Scientist: The target is a phage integrase central domain-containing protein from Betaproteobacteria, with this sequence: MVACLSPKAAPRKAIKAAKGDRAANSFDVIARKWFAKFSPSWAANRSSKILRRLERDIFPWIGERRMAEIAASELLSVLRRIEARGAIETAHRASQNCGQVFRYAVATGRAEPDPTGDLRGALRSLRLT

The starting design is an 82-residue minibinder: NKEEGYVQFSQKLSKLFSKYADENPSNINKIRRIYRRALYLYLKKNGDDDDAADDLAALAADDADDAADDDPLASAFLSLLQ

The predicted pose of the binder on its target:
Amino acid sequence: MVACLSPKAAPRKAIKAAKGDRAANSFDVIARKWFAKFSPSWAANRSSKILRRLERDIFPWIGERRMAEIAASELLSVLRRIEARGAIETAHRASQNCGQVFRYAVATGRAEPDPTGDLRGALRSLRLT
Amino acid sequence: NKEEGYVQFSQKLSKLFSKYADENPSNINKIRRIYRRALYLYLKKNGDDDDAADDLAALAADDADDAADDDPLASAFLSLLQ
Repeated sequence: MVACLSPKAAPRKAIKAAKGDRAANSFDVIARKWFAKFSPSWAANRSSKILRRLERDIFPWIGERRMAEIAASELLSVLRRIEARGAIETAHRASQNCGQVFRYAVATGRAEPDPTGDLRGALRSLRLT
Repeated sequence: NKEEGYVQFSQKLSKLFSKYADENPSNINKIRRIYRRALYLYLKKNGDDDDAADDLAALAADDADDAADDDPLASAFLSLLQ
């Protein structure tokens, strides 16, 4: 019991440690690293559209969320807000960009594949519509 | 051309953001505010789409002195406007 309860004796410390980890692995931090790495290989108008899309439509809603803690329903809600204003193509492009950022996070060890499985399903569901 | 200027500025800004987010993760909210203010000032200077500027203005209105000139973080970001 004592050894098994040592994490229990520090649950609030674990929560605070996750806060620090959240800051390092938030969606906007990872997305800007992804953009800095890959945007030099894109045409300028593509880079501009991708970043404006993230800044305008994605970051205000989920930019501060830890990548692994973004619920599929939260991401889908953000993307459907874009659709609701009539910007269907923007929503599809934003879904693609979020998927790219997510895969980058997994590939670089900043997120776990299993915590984002529901997110992939949400992104694929949007692209199918 | 405006798109090339925006992209070059944004690439430098994103690199600087990423650097300081890694070095000082506890300061991430301050770094976000400074980033947003730098981007806002760039967009206003260059006459770009006001939708992005409106979003940044709403965020920048919150306790706007984080980007003070004597702050080393703020100075690093604002120097990119030069």

Where do they meet?

Colleague: On a mostly helical face of the target. All structures and binding outcomes here are computed predictions, not measurements. The binder's first helix runs from target N45 and S48, past L51, S39 and A36, to K33 and V29. Its second helix meets target A23, S26, D28, R32, E55 and E64, while acidic binder residues further along pair with target R52 and R56. Both chains have an R32, so I'll specify which I mean.

Scientist: What does Q11L+S18A+L39A do to the starting design?

Colleague: The modelled interaction stays about the same. Binder position 11 trades a hydrogen bond to target S39 for packing on A36, A18 still touches target K33, and A39 loses leucine's contact with target E55. Binder Y6 gains a hydrogen bond to that glutamate, and binder R32 now packs on target D28. Gains and losses may cancel. The start remains the incumbent, our best design so far.

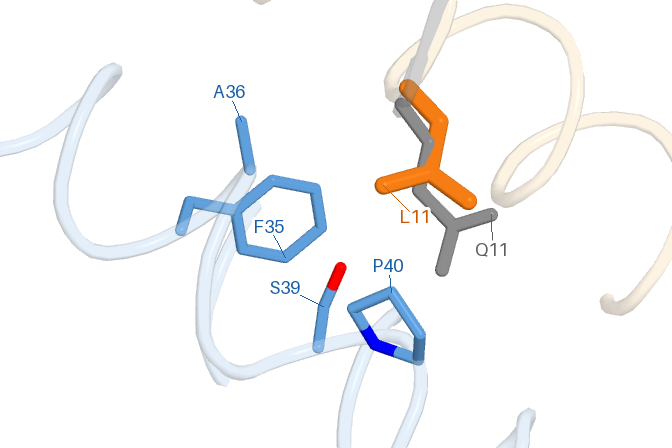
Q11L near target F35, A36, S39 and P40, with the old side chain gray, the new one orange and target residues blue. Here and below, any dashes link polar atoms that lie close in one sampled model; the text counts only contacts that most of the models share.

Scientist: And S14I+I28V+K45E?

Colleague: That mutant is expected to be a much stronger binder. In helix 1, S14 only grazes the target, whereas isoleucine packs against target R32, F35 and L51, plausibly filling a hydrophobic gap. V28 keeps target A23 but loses V29, and binder position 45 has no lasting contact either way. Binder E3 also gains target S48, while F17 loses target D28. I14 is the likeliest contributor, though it isn't isolated. All three mutations carry forward in the new incumbent.

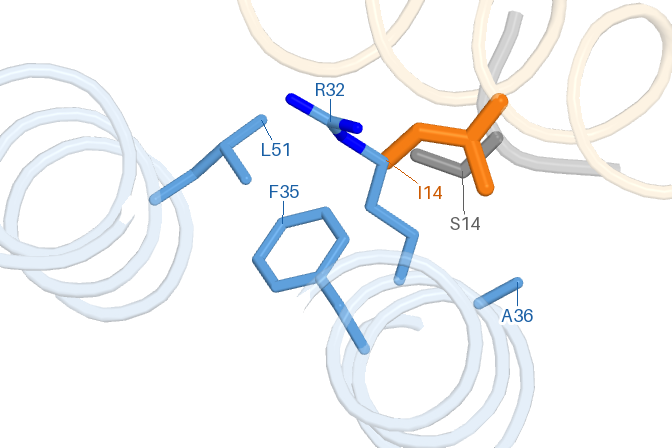
S14I among target R32, F35, A36 and L51.

Scientist: What about Y6S on that background?

Colleague: It comes out far behind in the prediction. Tyrosine lies against target S48, L51 and R52, and with serine the binder has no reliable placement. The broad ring presumably supplies packing that so short a side chain cannot.

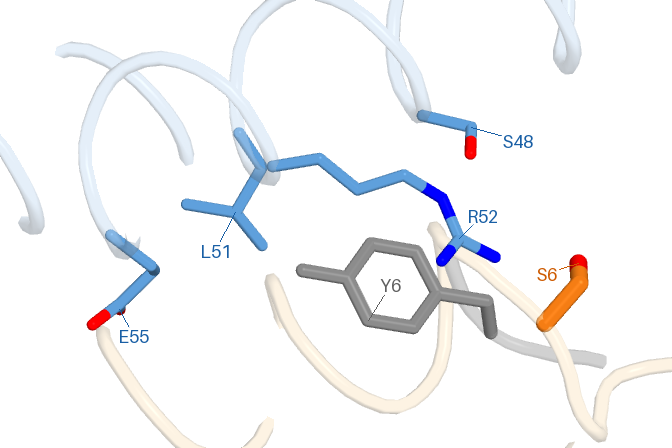
Y6S overlaid on the earlier pose, beside target S48, L51, R52 and E55.

Scientist: How does E4Q+I14L+R32M fare?

Colleague: It is predicted to destabilize the complex severely, leaving the arrangement uncertain. Binder E4 hardly reaches target A44, but leucine reshapes the packing at position 14, and methionine lacks the polar group that lets binder R32 hydrogen-bond to target S26 and form a salt bridge with D28. Either could matter.

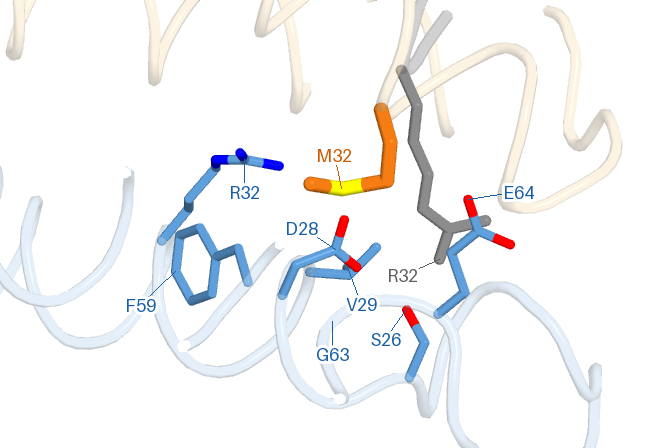
R32M overlaid on the earlier pose, near target S26, D28, V29 and E64.

Scientist: Suppose we take Y6R.

Colleague: The modelled interaction gets much weaker, with no dependable pose. Arginine is long, but it is flexible and would bring positive charge near target R52. Together with serine, it suggests that this patch prefers a broad, uncharged ring.

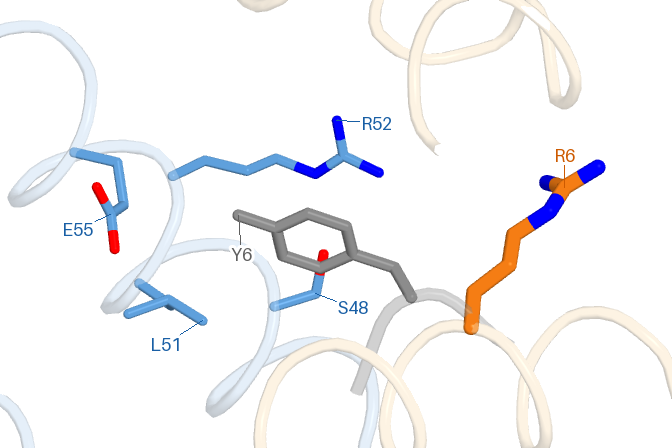
Y6R overlaid on the earlier pose, beside target S48, L51, R52 and E55.

Scientist: What happens with E3S+E4Y+K19Y?

Colleague: This is expected to be a far weaker binder, and its placement is unresolved. Binder E3 packs on target A44, N45 and S48 and hydrogen-bonds to S48, contacts that serine may be too short to keep. The tyrosines replace residues with little or no target contact, but their effects can't be separated from serine's.

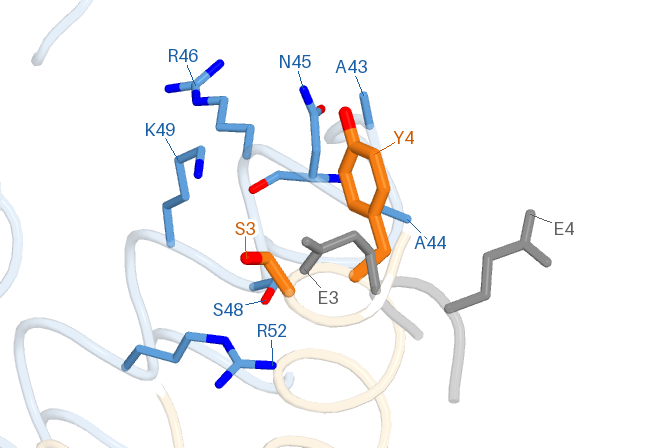
E3S and E4Y overlaid on the earlier pose, near target A44, N45, S48 and R52.

Scientist: And R36L?

Colleague: It falls far behind in the prediction, without a trustworthy pose. Binder R36, in helix 2, has no persistent target contact in the incumbent, so contacts don't explain this. Its charge might help near target E55 and E64, but that is conjecture.

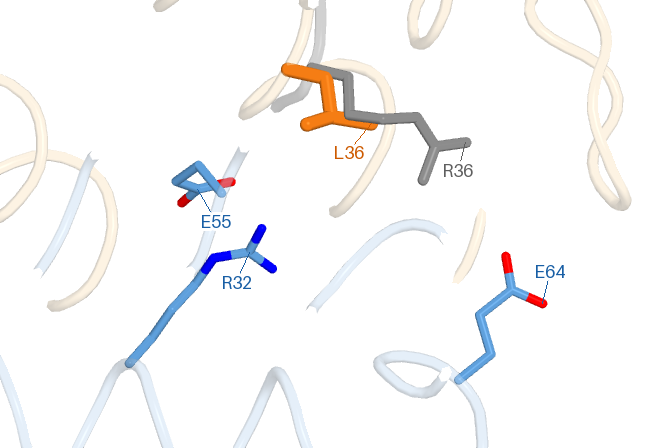
R36L overlaid on the earlier pose, near target R32, E55 and E64.

Scientist: How about Y6F+Q11A+R32A?

Colleague: The modelled interaction weakens greatly, and no clear binding mode emerges. F6 keeps the ring, but the alanines remove the groups linking binder Q11 to target S39 and binder R32 to target S26 and D28. We can't tell from this whether phenylalanine alone would be tolerated.

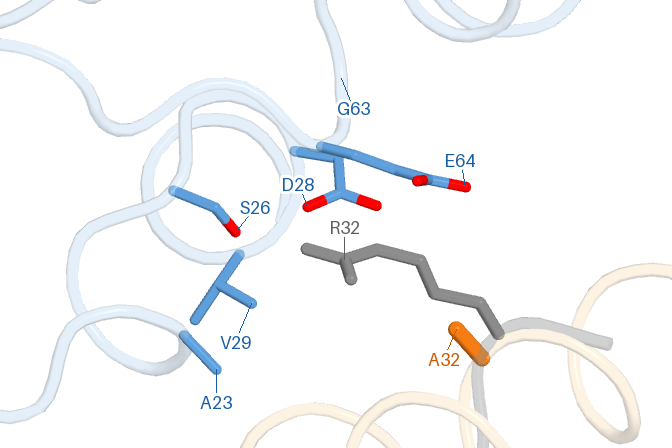
R32A overlaid on the earlier pose, near target S26, D28 and E64.

Scientist: What comes of E3M+Y35W+A52K?

Colleague: A large destabilization of the complex is predicted, with the docking left in doubt. Binder Y35 packs against and hydrogen-bonds to both target R32 and E55, and tryptophan is bulkier and lacks its hydroxyl. Methionine can't reproduce E3's hydrogen bond, and K52 puts positive charge near target R56. Any of these could contribute.

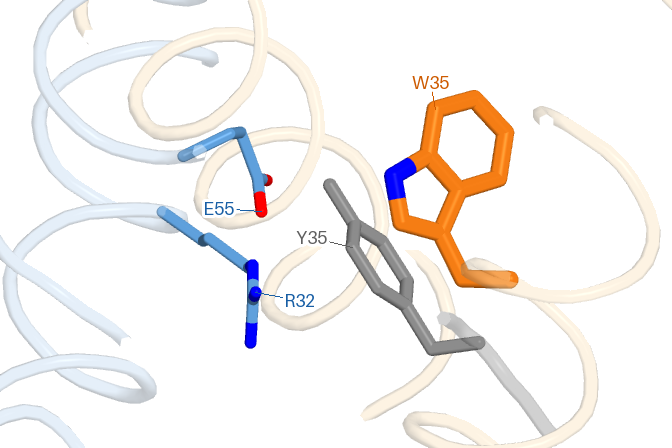
Y35W overlaid on the earlier pose, beside target R32 and E55.

Scientist: What does S10Y do?

Colleague: It comes out well behind in the prediction, a large drop. Binder S10 only brushes target L51, and tyrosine does pack on it. But binder Y6 loses that same leucine, and E3 loses its packing on target S48. The new ring seems to crowd out existing contacts, so an apparent gap doesn't always have room for a large residue.

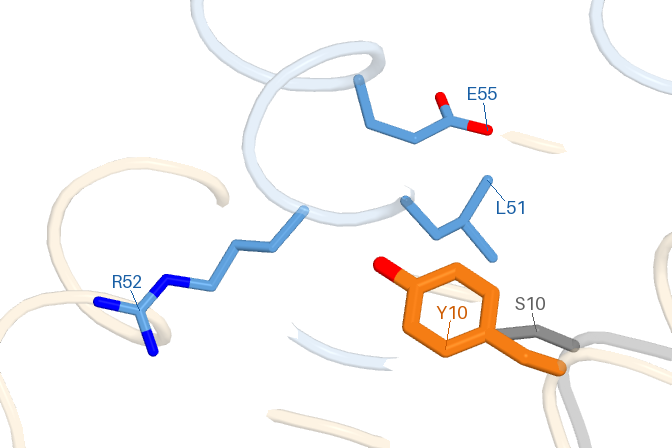
S10Y beside target L51, R52 and E55.

Scientist: And E3S+R32Q+L39D?

Colleague: Expect a much weaker binder, with no settled pose. Serine shortens position 3, glutamine can't form binder R32's salt bridge to target D28, and aspartate puts negative charge where L39 rests against target E55. Repulsion is plausible there, but the mutations aren't separable.

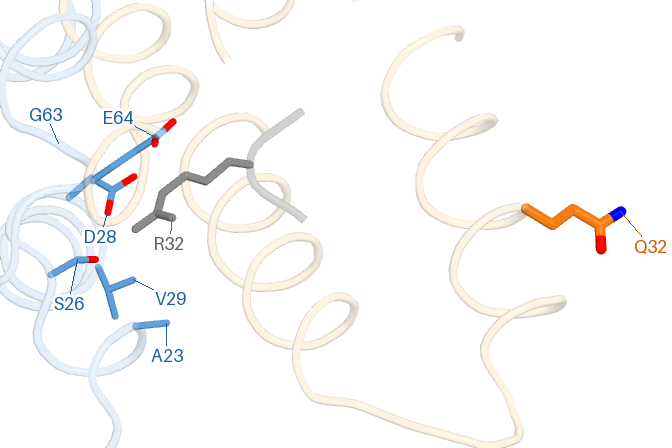
R32Q overlaid on the earlier pose, near target S26, D28 and E64.

Scientist: Where does V28L+R32K+D51T land?

Colleague: Far behind in the prediction. Lysine keeps the hydrogen bond to target S26 and the salt bridge to D28, losing only the packing on E64. L28 adds target V29 to its A23 contact, and binder position 51 makes no stable contact before or after. Those modest differences don't readily explain so large a loss.

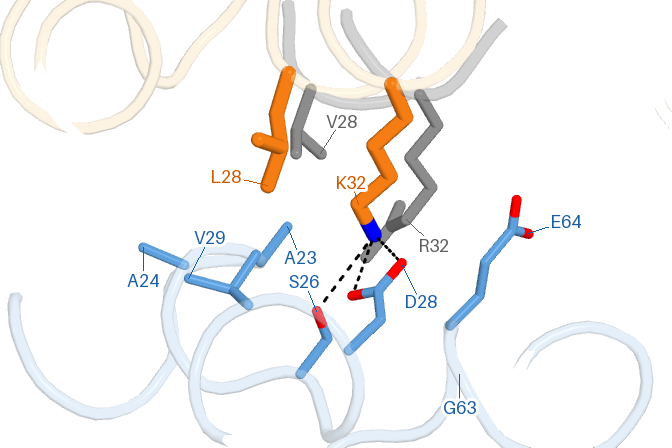
R32K and V28L near target A23, S26, D28, V29 and E64.

Scientist: What about E3K alone?

Colleague: The modelled interaction gets weaker. Glutamate's contacts with target A44, N45 and S48 disappear, and lysine finds no lasting replacement. It can't accept a hydrogen bond as glutamate does, and positive charge probably suits this arginine- and lysine-rich stretch of the target poorly.

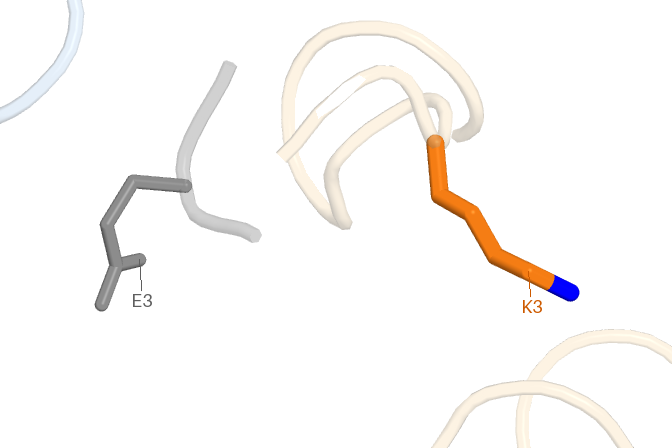
E3K with the old binder overlaid on the new pose, where no target residue is close enough to be drawn.

Scientist: And I14F?

Colleague: It is predicted to destabilize the complex greatly, and the pose becomes unreliable. Isoleucine fits against target R32, F35 and L51. Phenylalanine is hydrophobic too, but its large, rigid ring probably exceeds the space. Shape seems to matter here as well as hydrophobicity.

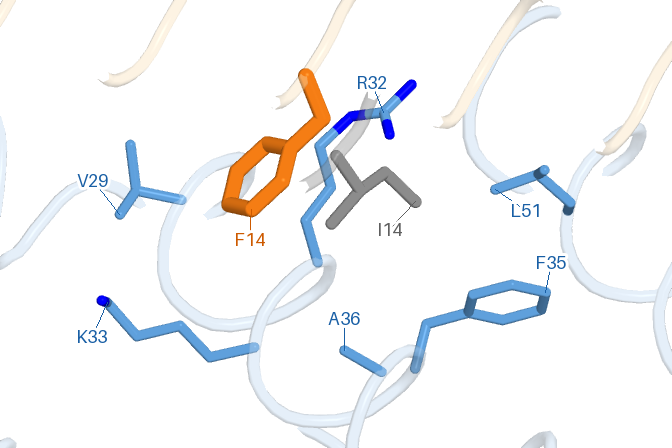
I14F near target R32, F35, A36 and L51.

Scientist: How does V7N compare?

Colleague: It is expected to be a far weaker binder, with no convincing placement. Binder V7 nestles against target A44, S47 and S48. Asparagine is similar in size, but may bury a polar amide without suitable hydrogen-bond partners.

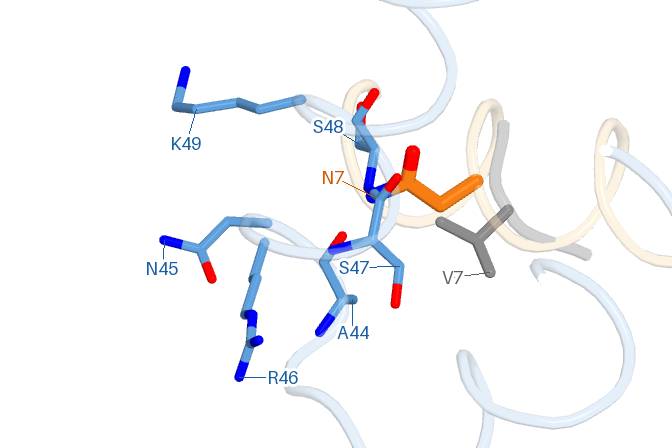
V7N overlaid on the earlier pose, beside target A44, S47 and S48.

Scientist: What happens with S18N?

Colleague: It comes out ahead in the prediction. Asparagine keeps serine's packing on target K33 and adds a hydrogen bond to the backbone of target R32, probably thanks to its longer reach. Elsewhere, binder R36 gains a salt bridge to target E64, binder D55 gains one to target R52, and binder D54 packs on target R56. Those may share in the benefit. N18 joins the incumbent.

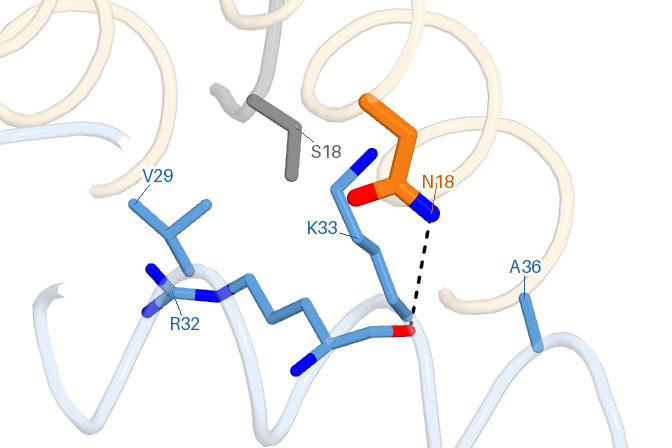
S18N beside target V29, R32, K33 and A36.

Scientist: And N18D from there?

Colleague: The mutant is expected to be a weaker binder. Aspartate forms a salt bridge with target K33 but loses the backbone hydrogen bond. Binder V7, V28 and R36 also lose target A44, A23 and E64, respectively. Asparagine can donate a hydrogen bond to a backbone carbonyl and aspartate cannot, which may outweigh the new charge pair. N18 stays.

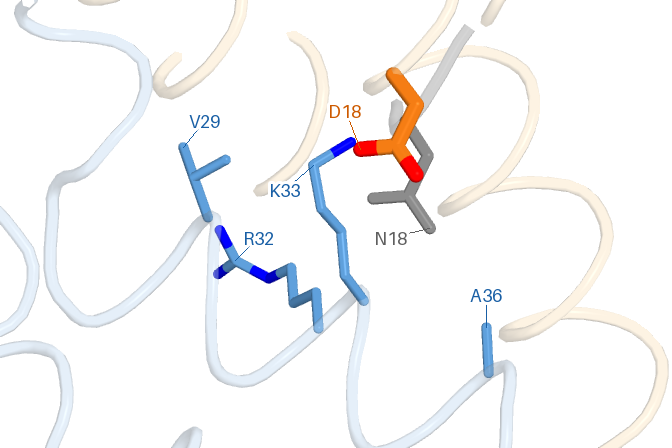
N18D beside target V29, R32, K33 and A36.

Scientist: What does R32Y do in the binder?

Colleague: The modelled interaction gets far weaker, with no well-defined pose. Arginine hydrogen-bonds to target S26, pairs with D28 and packs on E64. A rigid, neutral ring probably suits this acidic spot poorly. This mutant isolates position 32, and agrees with the losses in every combination that replaces its arginine.

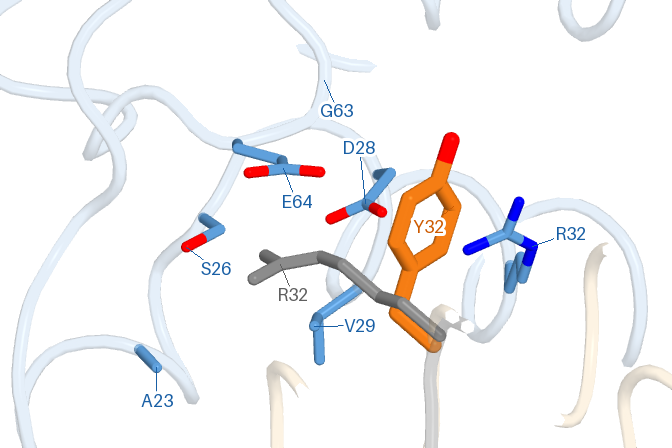
R32Y overlaid on the earlier pose, near target S26, D28 and E64.

Scientist: Which design is best overall?

Colleague: The one carrying S14I+S18N+I28V+K45E. It is expected to be a much stronger binder than the start, and its interface is predicted with confidence. Its sequence is: NKEEGYVQFSQKLIKLFNKYADENPSNVNKIRRIYRRALYLYLKENGDDDDAADDLAALAADDADDAADDDPLASAFLSLLQ

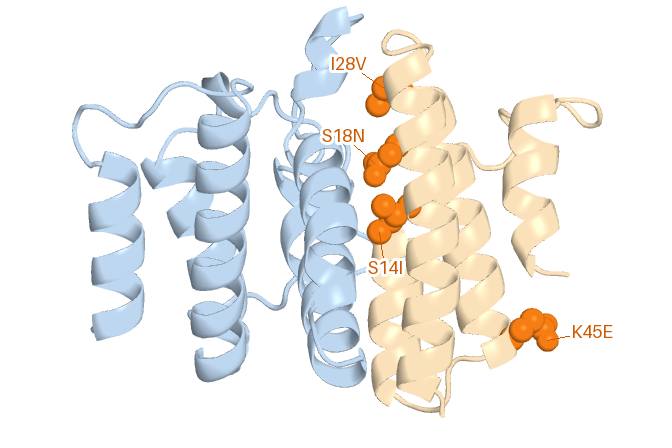
The final complex, with the target pale blue, the binder pale orange and side chains that differ from the start as orange spheres.

Scientist: So what does this target want from a binder?

Colleague: The predictions favor closely fitted packing along helix 1: an aromatic Y6 against target S48, L51 and R52, a small nonpolar V7 against A44, S47 and S48, and a branched I14 against R32, F35 and L51. Binder position 10 does better small, position 3 with glutamate than lysine, and position 18 with an amide that reaches the target's backbone.

In helix 2, they favor binder R32 facing target S26, D28 and E64, and binder R36 near that same E64. Binder Y35 hydrogen-bonds to target R32 and E55, though it is never changed alone. Binder D22 and D55 add salt bridges to target K33 and R52.

The predictions argue against large rings at binder positions 10 and 14, serine or arginine at 6, asparagine at 7, giving up either helix 2 arginine, and trading the backbone hydrogen bond at 18 for a salt bridge.